# Recognizing a strand edge on a Gnk2-homologous domain

An exposed β-strand poses a double chemical problem. Its backbone offers hydrogen bonds to almost any partner strand, so selective recognition must also accommodate the oily and charged side chains around it. Here the strand belongs to a Gnk2-homologous domain of cysteine-rich repeat secretory protein 38 from Arabidopsis thaliana, and its partner is a 70-residue minibinder. Every structure and verdict below comes from prediction, with nothing measured.

Target sequence: FENRFYLYNVKNVSDPSTFNSQTKALLTELTKKATTRDNQKLFATGEKNIGKNKLYGLVQCTRDLKSITCKACLNGIIGELPNCCDGKEGGRVVGGSCNFRYEIYPF

Starting binder: MDFFNKKFTEEQIDELADELLDYFKDGPEGVVKFVNESGEKLELKQTIEKPVTKEDLKKFLRQVNKQKKQ

The two are predicted to dock like this:
């Protein structure tokens, strides 16, 4: 495991199972967007409706990574959601080469 | 990236503290954790009664440095 930061809001969602699943789905989708094509930024944002709330997501890699390495890095930290911020309304995992963030507000 | 494997410089601590403070500005309560390669954790929590300052974050990041071997 690499050194990493977890950041999260302490407020819990009412349906953690659904919210966690939808958060993973959004971040996985954004990982594909960030790593499709010869994208110089290795960066994507997006949003998704979840019930009455809207989920906002961001994924990003350092520019020294190739797309395949960026995808591996992001998929790795997305797998850390249960350890970071299970059922939290917002969270972020920052690794050395990639990070993601999600919130229920635009940021 | 050597950034997370080596000790942060004071310049890096200043920049990181600004980034972390930005995360706390929109939420009344939140947590930052550092997790090392062995799974050991350091944590700093903001509450409504005890908001986190930039200096709190810099102290936290200096403690993170002490948990690194380098």
């Amino acid at each position: 495991f690499e050194n990493r930061f977890y950041l999260y809001n302490v407020k819990n969602v009412s349906d953690p199972s659904t919210f966690n699943s939808q958060t993973k789905a959004l971040l996985t989708e954004l990982t594909k967007k960030a790593t499709t094509r010869d994208n110089q930024k290795l960066f994507a944002t997006g949003e998704k409706n979840i019930g009455k709330n809207k989920l906002y997501g961001l994924v990003q890699c350092t520019r020294d990574l190739k797309s395949i390495t960026c995808k591996a890095c992001l998929n790795g930290i997305i797998g850390e959601l249960p350890n970071c911020c299970d059922g939290k309304e917002g969270g972020r995992v920052v690794g050395g080469s990639c990070n993601f963030r999600y919130e229920i507000y635009p940021f | 990236m050597d950034f997370f494997n080596k000790k942060f410089t004071e310049e890096q601590i200043d920049e990181l503290a600004d980034e972390l403070l930005d995360y706390f500005k929109d939420g009344p309560e939140g947590v930052v954790k550092f997790v090392n390669e062995s799974g050991e954790k350091l944590e700093l929590k903001q509450t409504i009664e005890k908001p986190v300052t930039k200096e709190d974050l810099k102290k936290f990041l200096r403690q993170v440095n002490k948990q690194k071997k380098q």

Initially, binder V31, K33 and V35 pair their backbones with target Y8, Y6 and R4. Binder F4, F8, F34 and L61 gather around target F5, while Y23, in the binder's first helix, meets target L7, R101 and E103.

Each step modifies the current lead, the best design so far. Residues belong to the binder unless marked as the target's.

## The strand's end and the first helix

E19D+E37K comes out ahead in the prediction and becomes the current lead. Helix position 19 makes no stable contact before or after. Loop residue K37, like the glutamate, lies against target F1 and E2 and makes a backbone hydrogen bond with target N3. The benefit may be indirect: D26 gains a salt bridge to target R101, although Y23 loses its hydrogen bond to target E103.

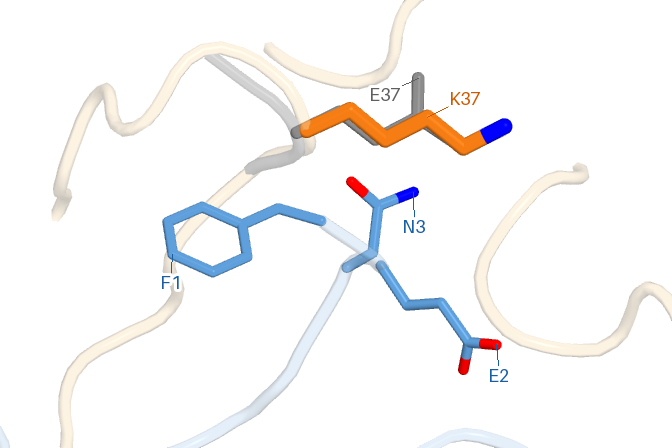
E37K beside target F1, E2 and N3, with the old side chain gray, the new one orange and target residues blue. These views use one predicted model apiece and draw its polar contacts as dashes; the description keeps to bonds found in a majority of the models.

With Y23L+N36M, predicted binding is weaker, and the pair is dropped. Leucine keeps target L7 but loses target R101, suggesting that a ring spans this surface better. In the strand, M36 settles against target N3 without rescuing the pair.

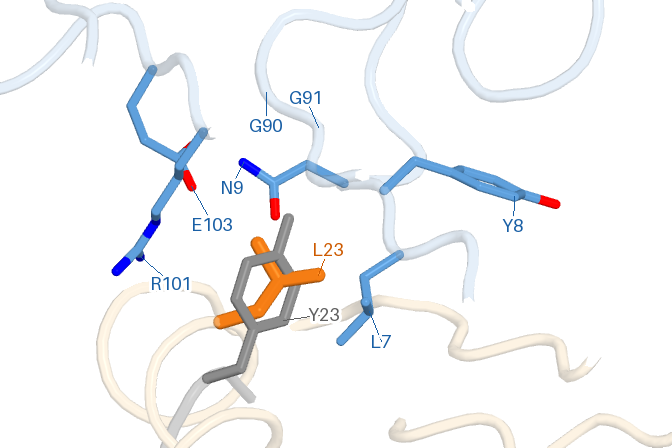
Y23L near target L7, R101 and E103.

K37T+V64Y scores far below the current lead. No reliable complex emerges, so contacts cannot explain the result. Threonine shortens the side chain beside target F1 and E2, and tyrosine adds bulk in the second helix where valine only grazes target F5. Either could be responsible.

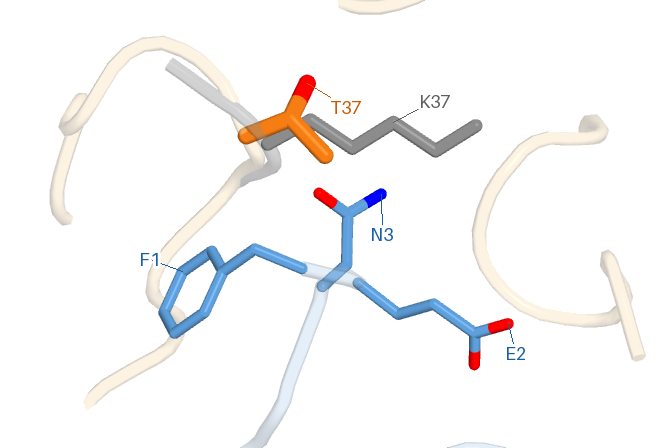
K37T with target F1, E2 and N3.

## The pairing strand and its flanking loops

Predicted affinity falls sharply with V32I+F34V, and the binder's placement becomes uncertain. In the current lead, V32 rests on target L7, and F34 on target N3 and F5. Both replacements are hydrophobic and suit strands, so side-chain size and shape probably matter here.

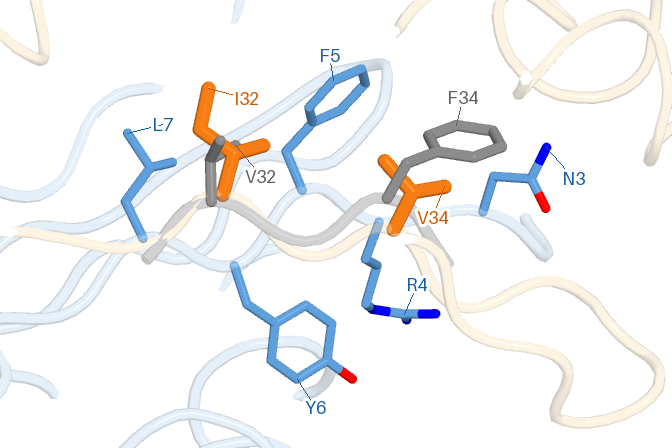
V32I+F34V along target N3 through L7.

E29D+K37E has a negative predicted effect. Loop residue D29 retains the backbone pairing with target V10 and adds packing there, while E37 keeps the lysine's contacts. However, D26 loses target R101 and Y105, which may account for the decline.

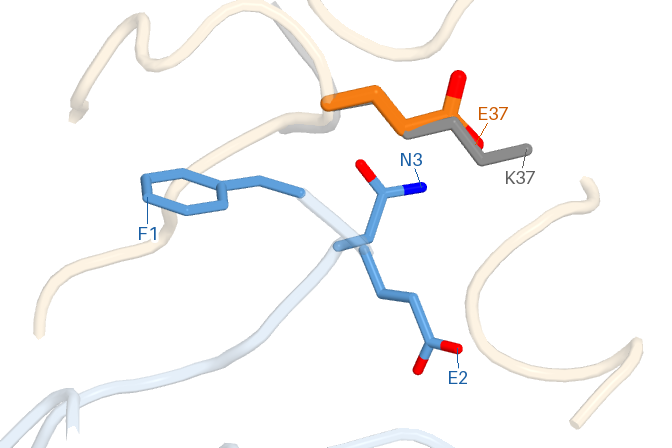
K37E next to target F1, E2 and N3.

K33D+L61K comes out far behind in the prediction. D33 keeps its backbone bond to target Y6 but no longer lies against that residue, and K61 gives up the leucine's contact with target F5. The binder shifts, pulling F4 from target N3 and R4 as K6 finds target D64. A charge is plausibly unwelcome in the oily cluster around target F5, though this step cannot separate the two changes.

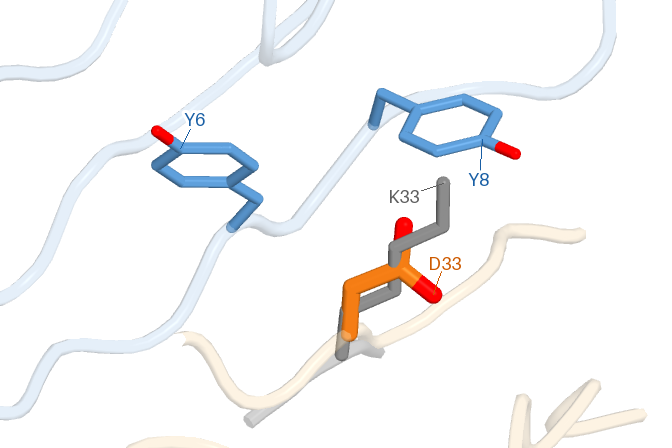
K33D opposite target Y6 and Y8.

## The helix face and the strand's entrance

Predicted affinity rises with M1Q+Y23F, and both changes are carried forward. Position 1 stays marginal, near target G96. F23 keeps the tyrosine's contacts with target L7 and R101 and adds target Y8, G91 and R92. L16 now reaches target F5, and D19 forms a salt bridge and a backbone hydrogen bond with target R92, although D26 loses its bridge. Removing the hydroxyl may let the ring settle more closely and bring the helix along.

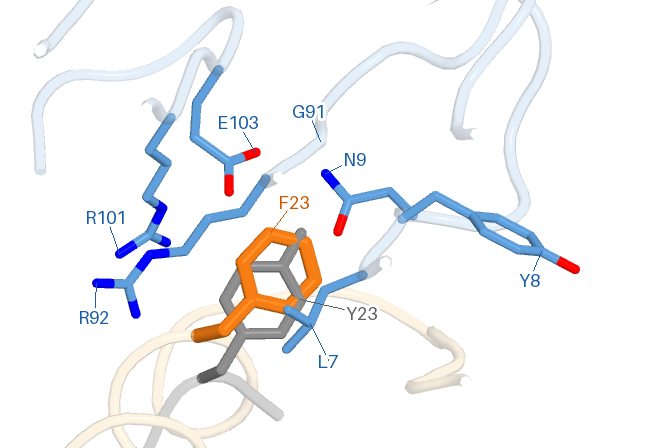
Y23F among target L7, Y8, G91, R92 and R101.

D22E+G30I scores below the current lead. D22 forms a salt bridge with target R101, which the longer E22 relinquishes to D26. At the strand's entrance, I30 presses against target N9, where glycine makes only light contact. L16 and D19 lose their target partners, and D26 sits near the like charge of target E103, suggesting a less favorable seating of the helix.

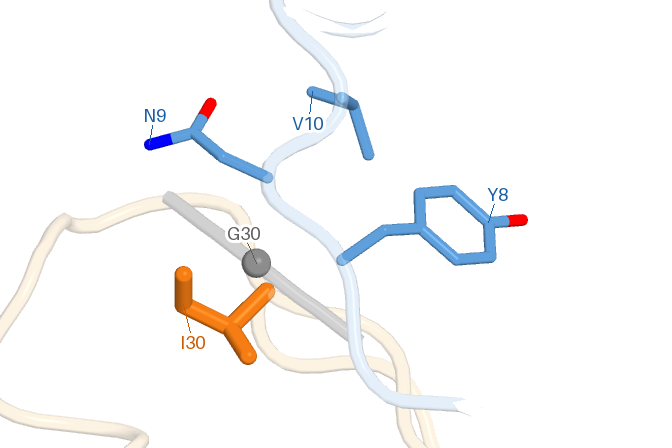
G30I beside target Y8, N9 and V10.

For L16V+F23V, predicted binding is much weaker. V16 no longer reaches target F5, and V23 retains only target L7 from the ring's broad footprint. The salt bridges from D19 and D22 also disappear. Valine is short and poorly suited to helices, and both properties could contribute.

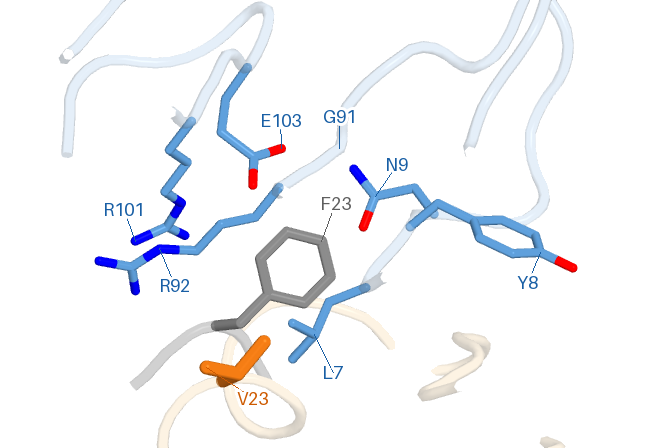
F23V facing target L7, Y8, G91, R92 and R101.

## Side chains along the target's edge

E29M+F34Y is about level in the prediction, so the current lead stays. M29 preserves the backbone bond to target V10 and adds packing. Y34 still meets target F5 and exchanges packing against target N3 for a hydrogen bond. Gains at the binder's amino terminus may offset the backbone bonds lost by D19 and K37.

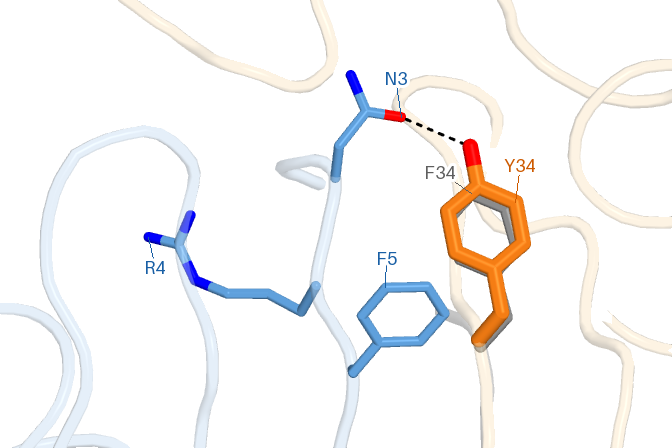
F34Y with target N3, R4 and F5.

The predicted effect of F23L+E29F is negative. L23 only brushes target L7 and R101, while F29 abandons the backbone bond to target V10 and covers much of the vacated patch. L16 and D19 lose their contacts, so a ring supplied by the loop seems unable to seat the helix as F23 does.

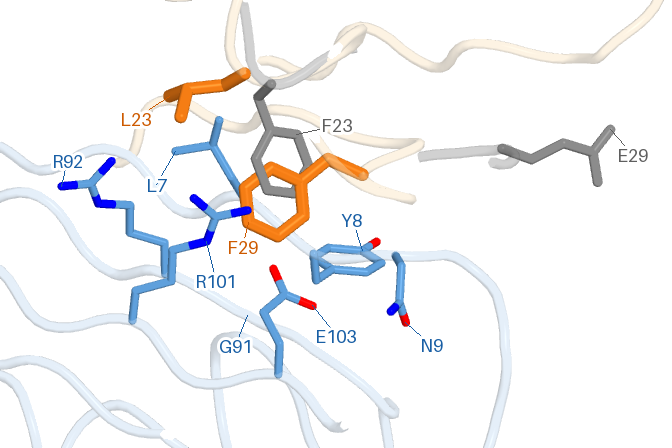
F23L+E29F near target L7, Y8, G91 and R101, with the old binder overlaid on the new pose.

F23Q+V32P scores far below the current lead and yields no trustworthy arrangement to inspect. Glutamine replaces the broadly contacting ring with a polar group. Proline replaces a valine touching target F5 and L7 and, lacking a backbone NH, could distort the strand.

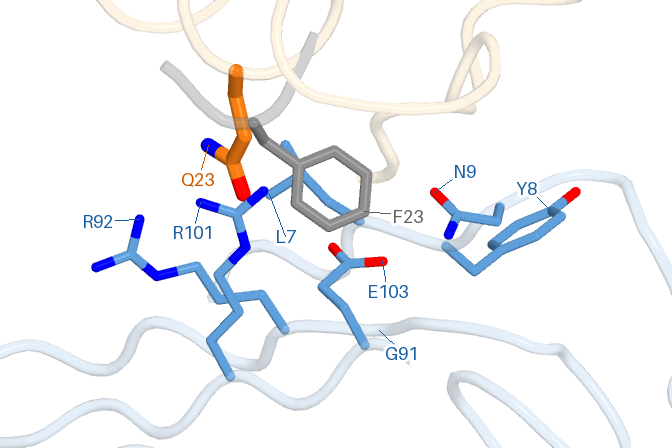
F23Q beside target L7, G91, R92 and R101.

## The terminal loops, strand and helix

Predicted affinity falls with Q1Y+V32A. Y1 engages far more than glutamine does, touching target T62 and making backbone hydrogen bonds with target D64 and S97. A32 keeps target L7 but loses target F5. New peripheral contacts apparently fail to repay thinner packing at the center.

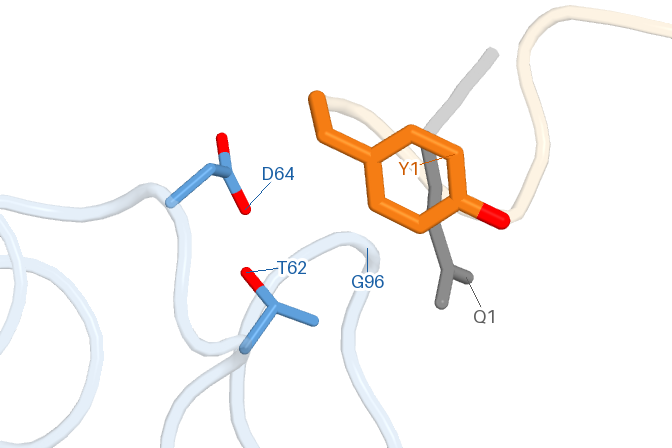
Q1Y near target T62, D64 and G96.

N5D+G30A comes out ahead in the prediction and takes over as the current lead. Loop residue D5 hydrogen-bonds to target N3, whereas the asparagine has no lasting contact. A30, like glycine, only skims target Y8, N9 and V10, and F23 extends to target N9. Alanine may steady the strand without isoleucine's bulk, but neither change is tested alone.

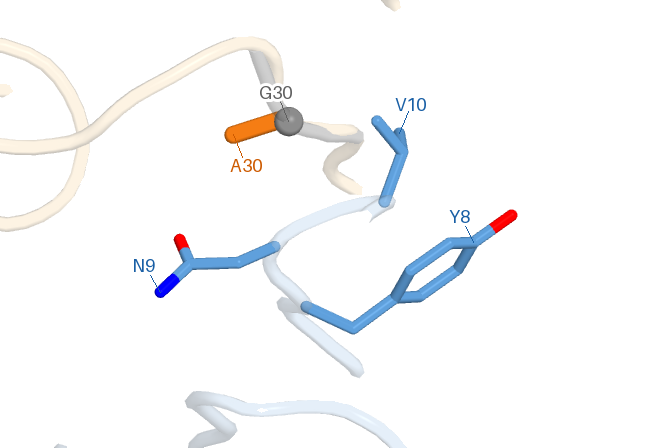
G30A alongside target Y8, N9 and V10.

With D19E+F23Y, which restores two starting residues, predicted binding is weaker. E19 loses both bonds to target R92. Y23 hydrogen-bonds to target E103 but leaves target N9, G91 and R92, while L16 and L20 part from target F5. The added polar bond seems worth less than a closely seated helix.

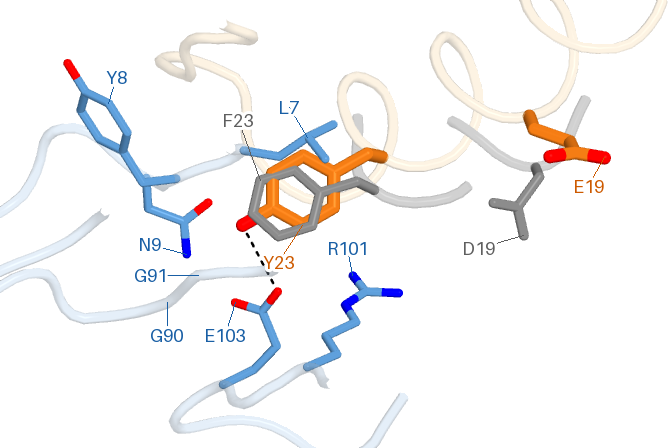
D19E+F23Y with target L7, Y8, R101 and E103.

N36T+K68L scores above the current lead and is kept. Like the asparagine, T36 only grazes the target's first residues, and L68 comes just within reach of target N3, where lysine has no stable contact. D2 gains target G96 and S97, F3 trades target G96 for target E2, and D5 loses its hydrogen bond. These contacts offer no clear explanation.

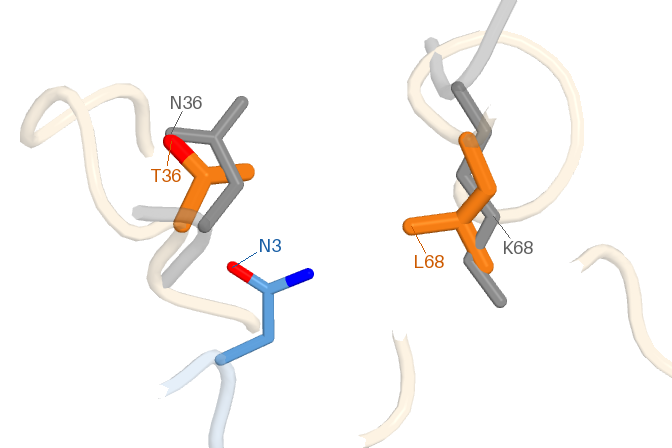
N36T+K68L near target N3.

## The assembled interface

The best design overall carries M1Q+N5D+E19D+Y23F+G30A+N36T+E37K+K68L. It comes out far ahead of the start in the prediction, with a confidently modelled interface.

Final binder: QDFFDKKFTEEQIDELADDLLDFFKDGPEAVVKFVTKSGEKLELKQTIEKPVTKEDLKKFLRQVNKQLKQ

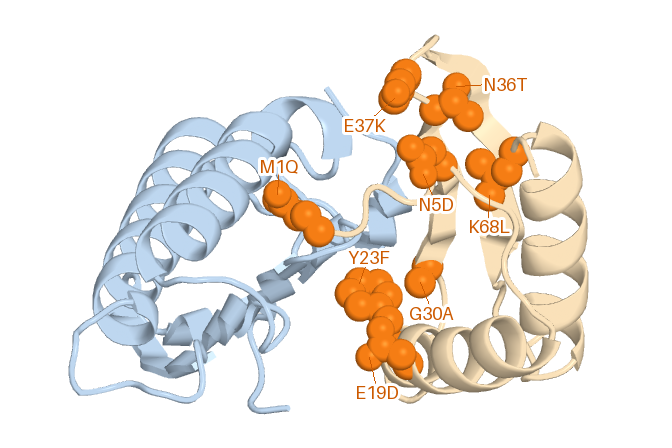
The final complex, with the target pale blue, the binder pale orange and side chains that differ from the start as orange spheres.

The predictions favor a binder that pairs its backbone at positions 29, 31, 33 and 35 with target V10, Y8, Y6 and R4. They also favor a hydrophobic enclosure for target F5, supplied here by F4, F8, L16, L20, V32, F34, F60 and L61. On the helix, the preferred arrangement is phenylalanine at 23, spread over target L7 and its neighbors, with aspartates at 19 and 22 bridging to target R92 and R101. Alanine at 30 and lysine at 37 accompany predicted gains, and position 34 tolerates tyrosine.

Because the changes come in pairs, individual blame remains an inference. Still, the predictions disfavor designs with smaller side chains at 16, 23, 32 or 34, proline in the strand, a charge at 61, bulk at 30 or 64, or longer acids at 19 and 22.